Student: Which surface of the target does the binder cover? The binder is a nanobody, and the target is a formylmethanofuran dehydrogenase subunit E domain-containing protein from Campylobacterales.

Target: MIYPEFFNNIETIKLQDKLANFLGTFQNGEVEFSYLDIVKSAGHSCPTVTGAYLMTLEGLKALYPNEIPQRGDIFVEFKEDSNEGVAGVIANVITQITGATETFGFKGIGSNFSRNGLMEFNANISSSVKFTRQDNGNSIEVNYNPNCIPGNPLQQELMQKIMQGIATAEEKISFGKLWQQRVENIFANIDKVITIK

Starting nanobody: QVQLQESGGGLVQAGGSLRLSCAASGTIVRVPLWGWYRQAPGKERELVAGIFRNGKTFYADSVKGRFTISRDNAKNTVYLQMNSLKPEDTAVYYCAVQARDLATGGKYEEYWGQGTQVTVSS

Computed backbone of the complex, before any changes:
Amino acid sequence: MIYPEFFNNIETIKLQDKLANFLGTFQNGEVEFSYLDIVKSAGHSCPTVTGAYLMTLEGLKALYPNEIPQRGDIFVEFKEDSNEGVAGVIANVITQITGATETFGFKGIGSNFSRNGLMEFNANISSSVKFTRQDNGNSIEVNYNPNCIPGNPLQQELMQKIMQGIATAEEKISFGKLWQQRVENIFANIDKVITIK
Amino acid sequence: QVQLQESGGGLVQAGGSLRLSCAASGTIVRVPLWGWYRQAPGKERELVAGIFRNGKTFYADSVKGRFTISRDNAKNTVYLQMNSLKPEDTAVYYCAVQARDLATGGKYEEYWGQGTQVTVSS
Repeated sequence: MIYPEFFNNIETIKLQDKLANFLGTFQNGEVEFSYLDIVKSAGHSCPTVTGAYLMTLEGLKALYPNEIPQRGDIFVEFKEDSNEGVAGVIANVITQITGATETFGFKGIGSNFSRNGLMEFNANISSSVKFTRQDNGNSIEVNYNPNCIPGNPLQQELMQKIMQGIATAEEKISFGKLWQQRVENIFANIDKVITIK
Repeated sequence: QVQLQESGGGLVQAGGSLRLSCAASGTIVRVPLWGWYRQAPGKERELVAGIFRNGKTFYADSVKGRFTISRDNAKNTVYLQMNSLKPEDTAVYYCAVQARDLATGGKYEEYWGQGTQVTVSS
């Protein structure tokens, strides 16, 4: 499997998962997700998957200052409904990292370790996503806006050629490289694309 | 539309107990988070306790060990059991809920009750 080299330079997301510890899955429940792990599950690397990863990375840092984030203990709210815009794509990434699900997740053992009921859509929040710790009720809201990080102007022309079936092999490769260059530029400019409240 | 009705407030001596109730009515479909808040005269409204749909709870440090939040999903009701009450617990207590209201198209909103007075005498 060959992928853009910059995927290896992206900060990972480390969490403690108490269910994983309880069941002997990971020592101390420690789990680490790379951007490559997320791309494998999502099936592609794009500004939306990048944004979901960055909202989670930066959001959990703000929610857990000087602490390790607790996987399975984070309540997640979305401004949009699950079928609006790209909210569903973002939610799938957040579920992979935090374990939070709306309905499908693990129902728990007794009163502990549930993963369902941790995600809601169409919420009355001002930002795209809100993360809330269940242990103390503290929360933060996160926005993602990649518009200040433009793609290469040639991307639109190359995409049209590909869709019309007239692109050369070199043009198909060039489009993919330009697409990933924007993704790399977004990762180089987190402070411009992520807003935390 | 969702409406909240608080009850159970009143006057109690220090060291006593009260149980507050908050019932939600209307076209409610889900309640992912219930909260109790309070506001003393001249002070800002503060969070007292919350309960999530999965049953996990949290409390303000000032009430930990003395107050217990619980919910009855069948009755769409949340309770606040307040034990070992102190004069500094005197406040208007508000229930808040985030719930979907089918009458407004299903986007969930935050709703507040009118409040119930709790007065703890020394």

Tutor: It covers several strands and their adjoining loops, around the target's D73 to E77 and S114 to G137. Numbering runs sequentially along each chain, without an antibody scheme. All structures and binding changes here are computed, and none is confirmed by measurement.

Student: The binder's K56 forms a salt bridge with the target's D73 and rests on Q134. Its G106 grazes the target's N122, and its Y108 lies against E120, N122 and A123, with a backbone hydrogen bond to N122. Do K56M, G106Y and Y108S together loosen the predicted hold?

Tutor: Yes, the predicted hold is greatly reduced, and no reliable pose emerges. Losing a charge pair, crowding a glycine site or shrinking the tyrosine could each contribute.

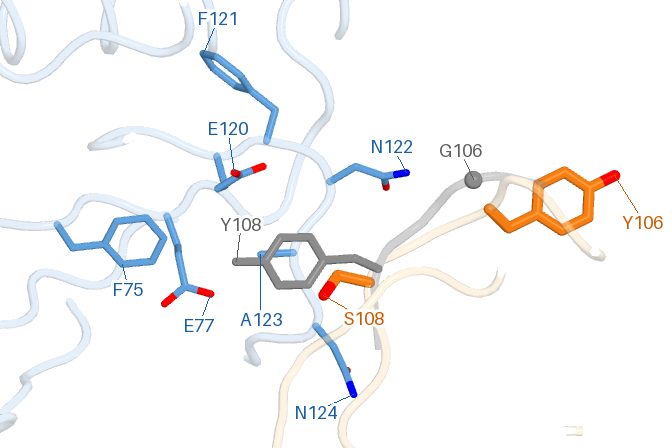
Y108S and G106Y near the target's E120, N122 and A123, with old side chains gray, new ones orange and target residues blue. The close-ups each come from a single predicted structure, whose polar contacts are dashed; the discussion ignores those that don't recur across predictions.

Student: In the binder's CDR2, F58 lies on the target's N136 and G137. What's the verdict on F58S?

Tutor: Unfavourable, with much weaker predicted binding and an uncertain pose. Glycine leaves its backbone exposed for a flat ring to cover, which serine probably cannot do.

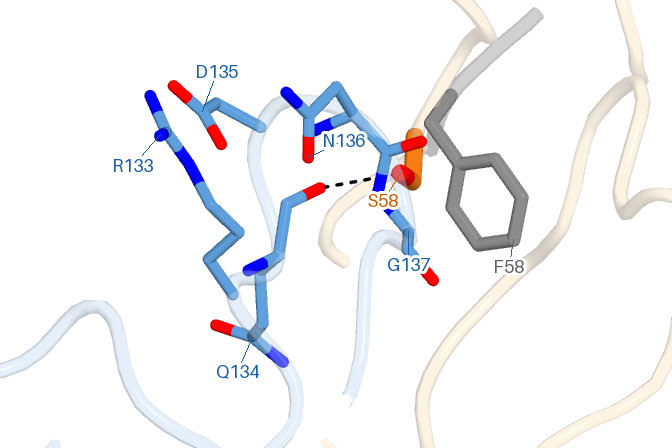
F58S beside the target's D135, N136 and G137.

Student: The binder's F52, also in CDR2, contacts the target's F75, T132 and Q134. Does F52E compromise modelled binding relative to the running best?

Tutor: Yes, severely, by prediction. There is no dependable pose, but swapping a ring for a charge beside the target's F75 would plausibly spoil hydrophobic packing.

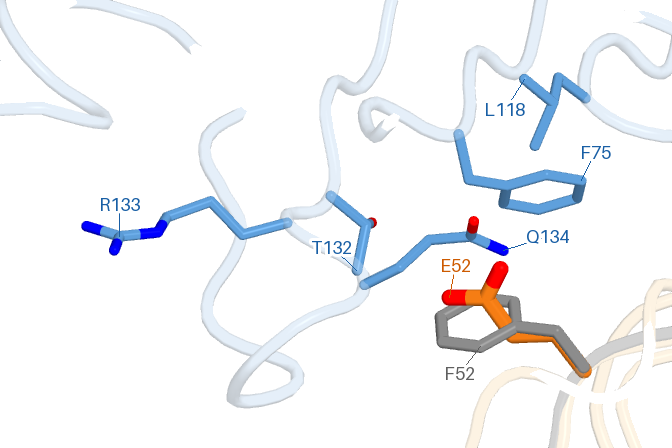
F52E overlaid on the earlier pose, near the target's F75, T132 and Q134.

Student: Take F58V, G106V and K107G, changing the binder's ring over the target's N136 and G137 and the CDR3 residues touching N122. Is that variant predicted to bind weaker or stronger?

Tutor: Far weaker, the prediction says, with no settled pose. Reduced packing or an altered CDR3 shape might be responsible, but the mutations cannot be separated.

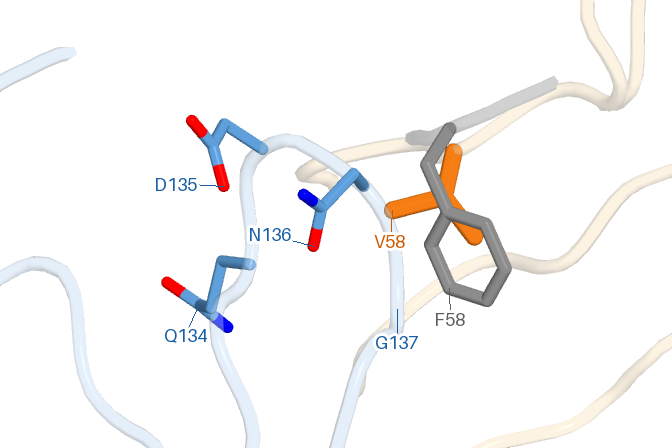
F58V overlaid on the earlier pose, beside the target's N136 and G137.

Student: The binder's F52 sits against the target's F75, while in CDR3 its R100 hydrogen-bonds to the target's F121 backbone and its E109 to N124. Are F52Q, R100N and E109L expected to reduce the hold?

Tutor: Yes, the computed hold drops sharply, and the placement is unreliable. The ring and the original hydrogen-bonding groups go together, so no single mutation takes the blame.

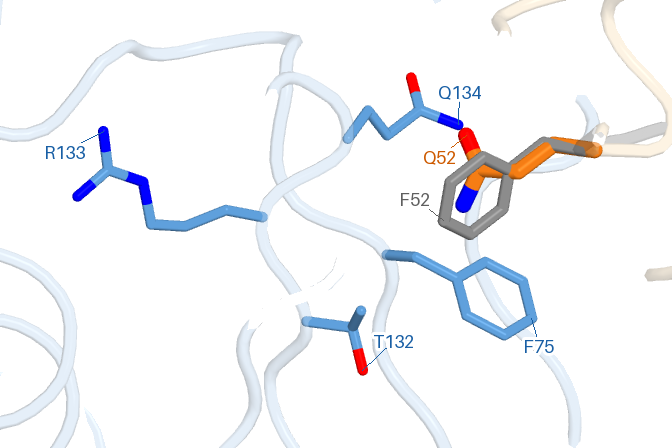
F52Q overlaid on the earlier pose, near the target's F75, T132 and Q134.

Student: The binder's V29 in CDR1 and L102 in CDR3 make no lasting target contact, while its K107 leans on the target's N122. What's the verdict on V29F, L102R and K107R?

Tutor: Favourable: predicted binding improves, and this becomes the running best, carrying all these mutations forward. The binder's R107 hydrogen-bonds to N122, which suits arginine's broad array of donors. Its F29 and R102 still lack steady contacts, but could influence loop shape, so the credit stays with the set.

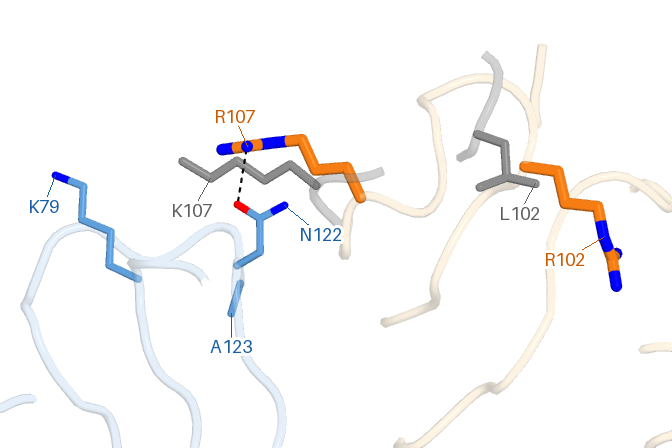
K107R and L102R, with the target's K79, N122 and A123.

Student: The binder's T57 brushes the target's Q134, and its F58 covers N136 and G137. Its R100 now pairs with the target's E102 and E120 while bonding to the F121 backbone. Do T57I, F58I and R100V compromise predicted binding?

Tutor: Yes, heavily in the model, leaving no trustworthy pose. Valine cannot make arginine's salt bridges, and isoleucine lacks a flat face, so several causes are plausible.

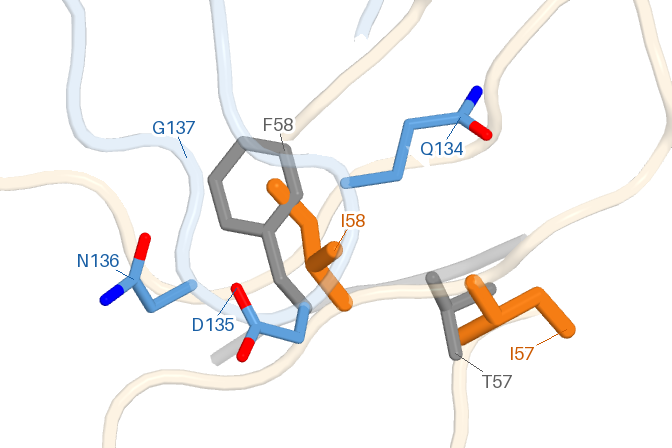
F58I and T57I beside the target's Q134, N136 and G137.

Student: The binder's Y108 now hydrogen-bonds to the target's E77 and touches E120, N122 and A123. Its R107 bonds to N122, and its F58 rests on N136 and G137. Would a variant with F58H, R107K and Y108R be expected to bind weaker or stronger?

Tutor: Much weaker, by prediction, and the pose is unresolved. Arginine near glutamates sounds attractive, but any benefit may be outweighed by disturbed packing or the accompanying mutations.

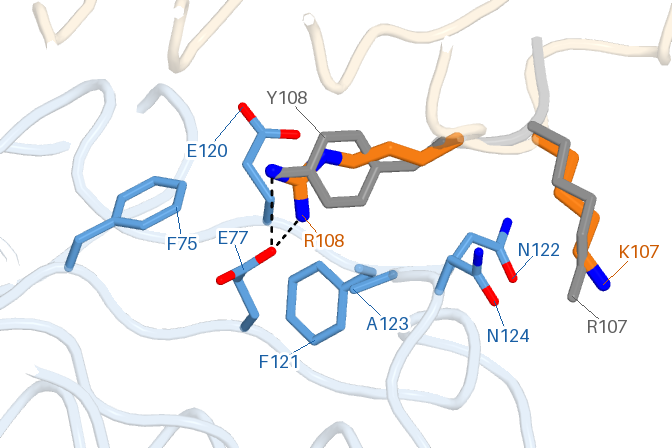
Y108R and R107K near the target's E77, E120 and N122.

Student: Does K56N alone reduce the modelled hold? That CDR2 lysine pairs with the target's D73 and lies along Q134.

Tutor: Yes, the expected hold is reduced, though less drastically than with the previous variant. The pose is uncertain, but asparagine is shorter and neutral, so losing the salt bridge is a reasonable explanation.

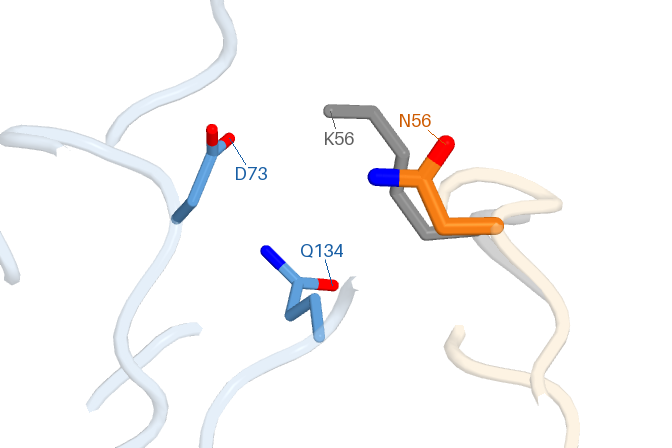
K56N beside the target's D73 and Q134.

Student: What's the verdict on F52S? In the running best, that binder ring touches the target's F75 and Q134.

Tutor: Unfavourable, with far weaker computed binding and no convincing pose. Serine adds no charge, so this result and F52E together suggest that losing the ring is itself costly.

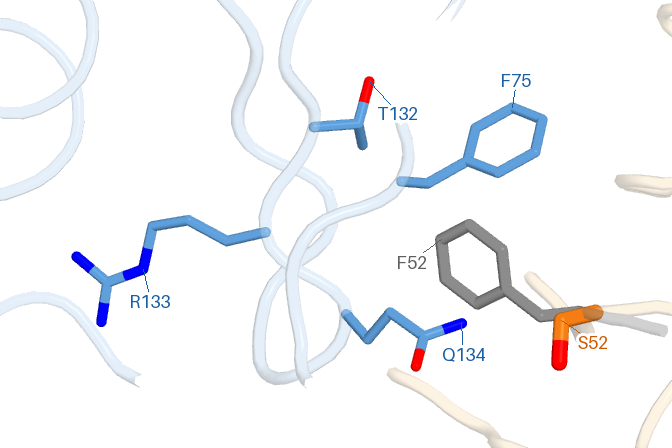
F52S overlaid on the earlier pose, near the target's F75 and Q134.

Student: The binder's R107 hydrogen-bonds to the target's N122. Does R107Y compromise computed binding?

Tutor: Yes, a large loss is predicted, with no clear placement. Tyrosine can also hydrogen-bond, but its rigid ring may fit poorly where the flexible lysine and arginine are accommodated.

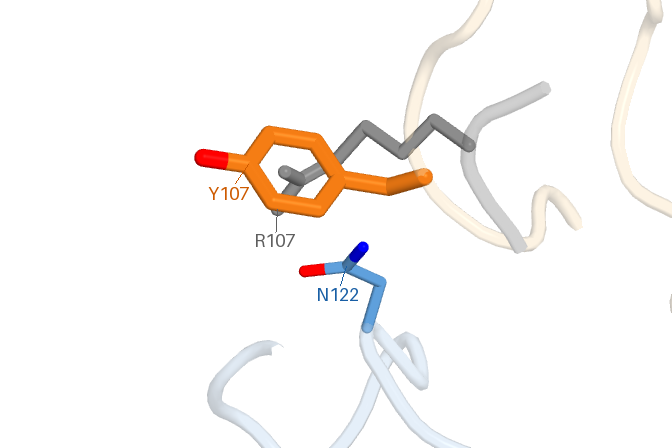
R107Y beside the target's N122.

Student: The binder's Y108 bonds to the target's E77 and nestles against E120, N122 and A123. Is the Y108F variant predicted to bind weaker or stronger?

Tutor: Far weaker, according to the prediction, which offers no firm pose. Only the hydroxyl is removed, so perhaps a ring fits poorly here without that bond to E77.

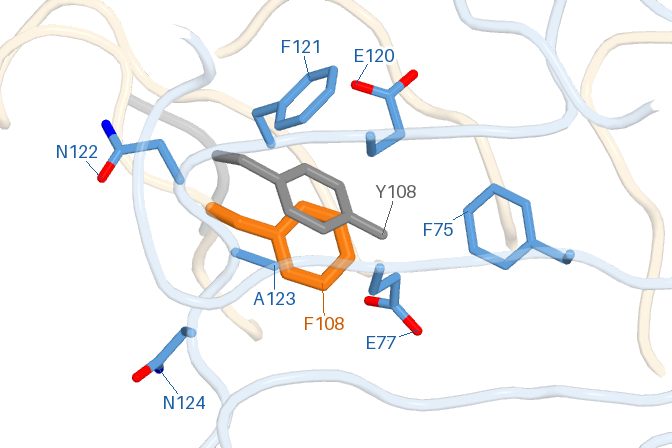
Y108F overlaid on the earlier pose, near the target's E77, E120, N122 and A123.

Student: The binder's Q98, in CDR3, only skims the target's F75 and E77. Is Q98R expected to reduce the hold?

Tutor: No, the predicted hold becomes firmer, and Q98R joins the running best. The arginine forms a salt bridge with E77. It also approaches the target's positive K130, but the attraction apparently outweighs that repulsion.

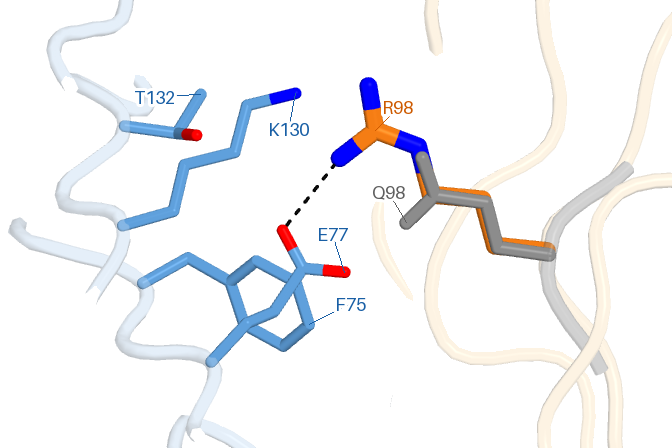
Q98R among the target's F75, E77, K130 and T132.

Student: What's the verdict on F58V by itself, replacing the binder's ring over the target's N136 and G137?

Tutor: Unfavourable, with much weaker modelled binding. Valine keeps the contact with N136 but loses G137, and the binder's R30 picks up packing against the target's E102. Hydrophobicity alone seems insufficient: this position probably needs the ring's reach and flatness.

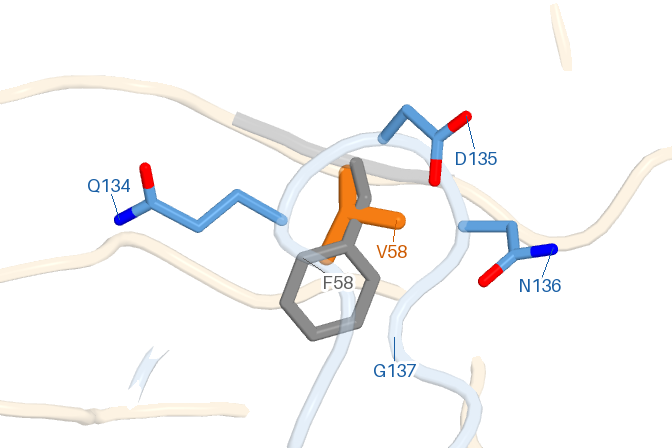
F58V beside the target's N136 and G137.

Student: The binder's P32, in CDR1, touches the target's F75 and E120. Its F52 meets F75 and Q134, and its F58 meets N136 and G137. Do P32T, F52A and F58L compromise predicted binding?

Tutor: Yes, badly, in the computation, and no credible pose results. Removing both phenylalanine rings could be enough, so this says little about the proline itself.

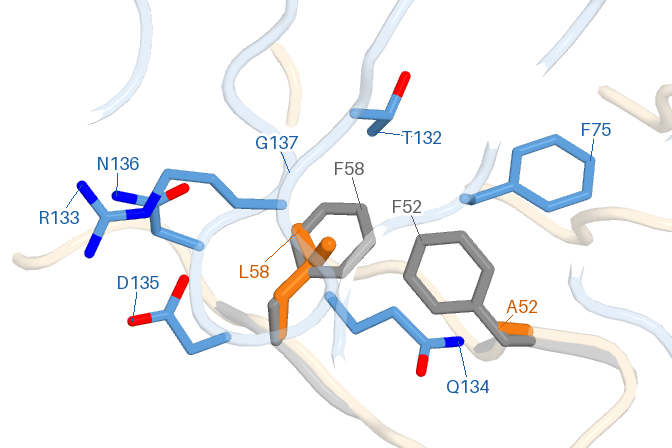
F58L and F52A overlaid on the earlier pose, near the target's F75, Q134, N136 and G137.

Student: The binder's Y108 currently hydrogen-bonds to the target's E77 and presses against E77, E120 and A123. Would the Y108L variant be expected to bind weaker or stronger?

Tutor: Much stronger, the prediction says, making it the running best. Leucine keeps that packing, and its backbone hydrogen-bonds to the backbones of the target's N122 and N124. The binder also gains packing from F52 to T132, F58 to D135 and R107 to N122, while its R30 loses a salt bridge with the target's E102.

Student: How does that square with Y108F, which also lacks the hydroxyl?

Tutor: The hydroxyl is evidently dispensable here. A compact, branched side chain may let the backbones settle together, whereas phenylalanine keeps the bulk without the bond to E77. However, Y108F lacks the binder's R98, which now engages E77, so the comparison is imperfect.

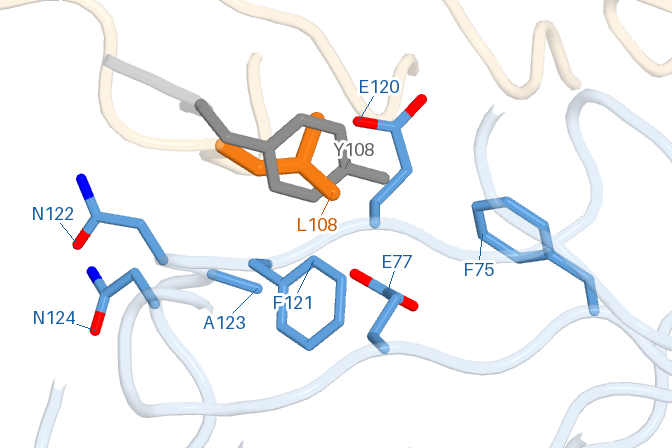
Y108L near the target's E77, E120, N122, A123 and N124.

Student: The binder's T104, in CDR3, has no persistent contact with the target. Does T104G reduce the computed hold?

Tutor: Yes, the predicted hold is reduced, so threonine stays. Glycine makes no steady contact either. The binder's R98 gains packing on the target's E77, and its F58 loses D135. These shifts don't clearly explain the result, though a floppier loop might.

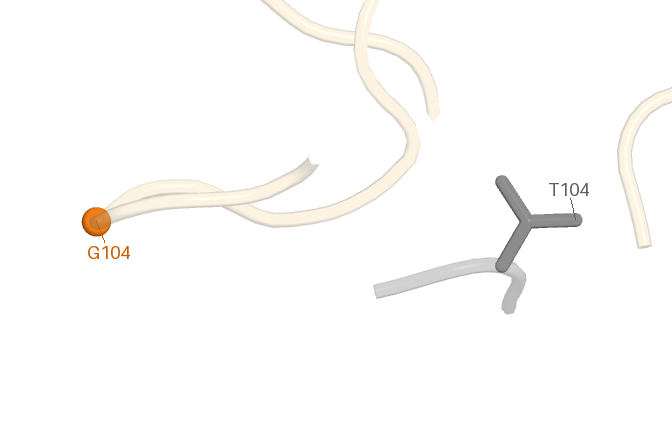
T104G, with the old binder overlaid on the new pose and no target residue near enough to draw.

Student: Which design is best overall?

Tutor: The one carrying V29F, Q98R, L102R, K107R and Y108L. It has a confidently modelled interface and is predicted to bind far better than the starting nanobody.

Final nanobody: QVQLQESGGGLVQAGGSLRLSCAASGTIFRVPLWGWYRQAPGKERELVAGIFRNGKTFYADSVKGRFTISRDNAKNTVYLQMNSLKPEDTAVYYCAVRARDRATGGRLEEYWGQGTQVTVSS

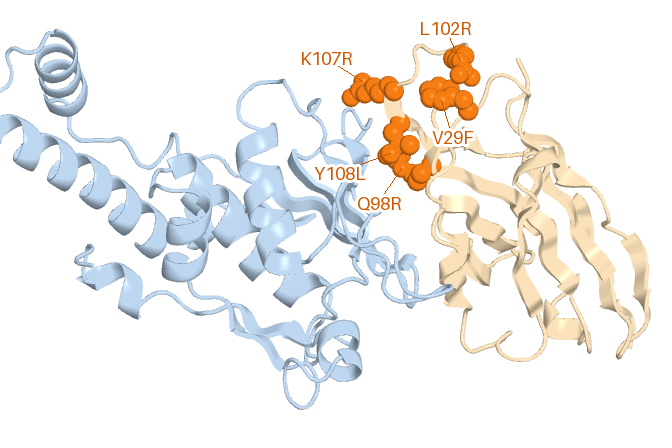
The whole final complex, with the target pale blue, the binder pale orange and side chains that differ from the start as orange spheres.

Student: So what does this target want from a binder?

Tutor: The predictions favor a pair of phenylalanines in CDR2: F52 against the target's F75, T132 and Q134, and F58 across D135 to G137. They also favor long, positive side chains facing the target's acids, with the binder's K56 at D73 and R98 at E77. The binder's R30 and R100 both pair with the target's E120, though neither is tested alone.

Along the target's N122 to N124, they favor the binder's R107 beside a compact, hydrophobic L108 whose backbone pairs with the target's. The binder's P32 on the target's F75, N54 bonding to S114 and Q134, and E109 bonding to N124 add support in the model, with their individual importance unresolved.

The changes to avoid, by these predictions, are small or polar replacements for F52, serine or valine at 58, a short neutral residue at 56, tyrosine at 107 and phenylalanine at 108. Glycine at 104 is disfavored too, even though that binder position makes no steady contact with the target.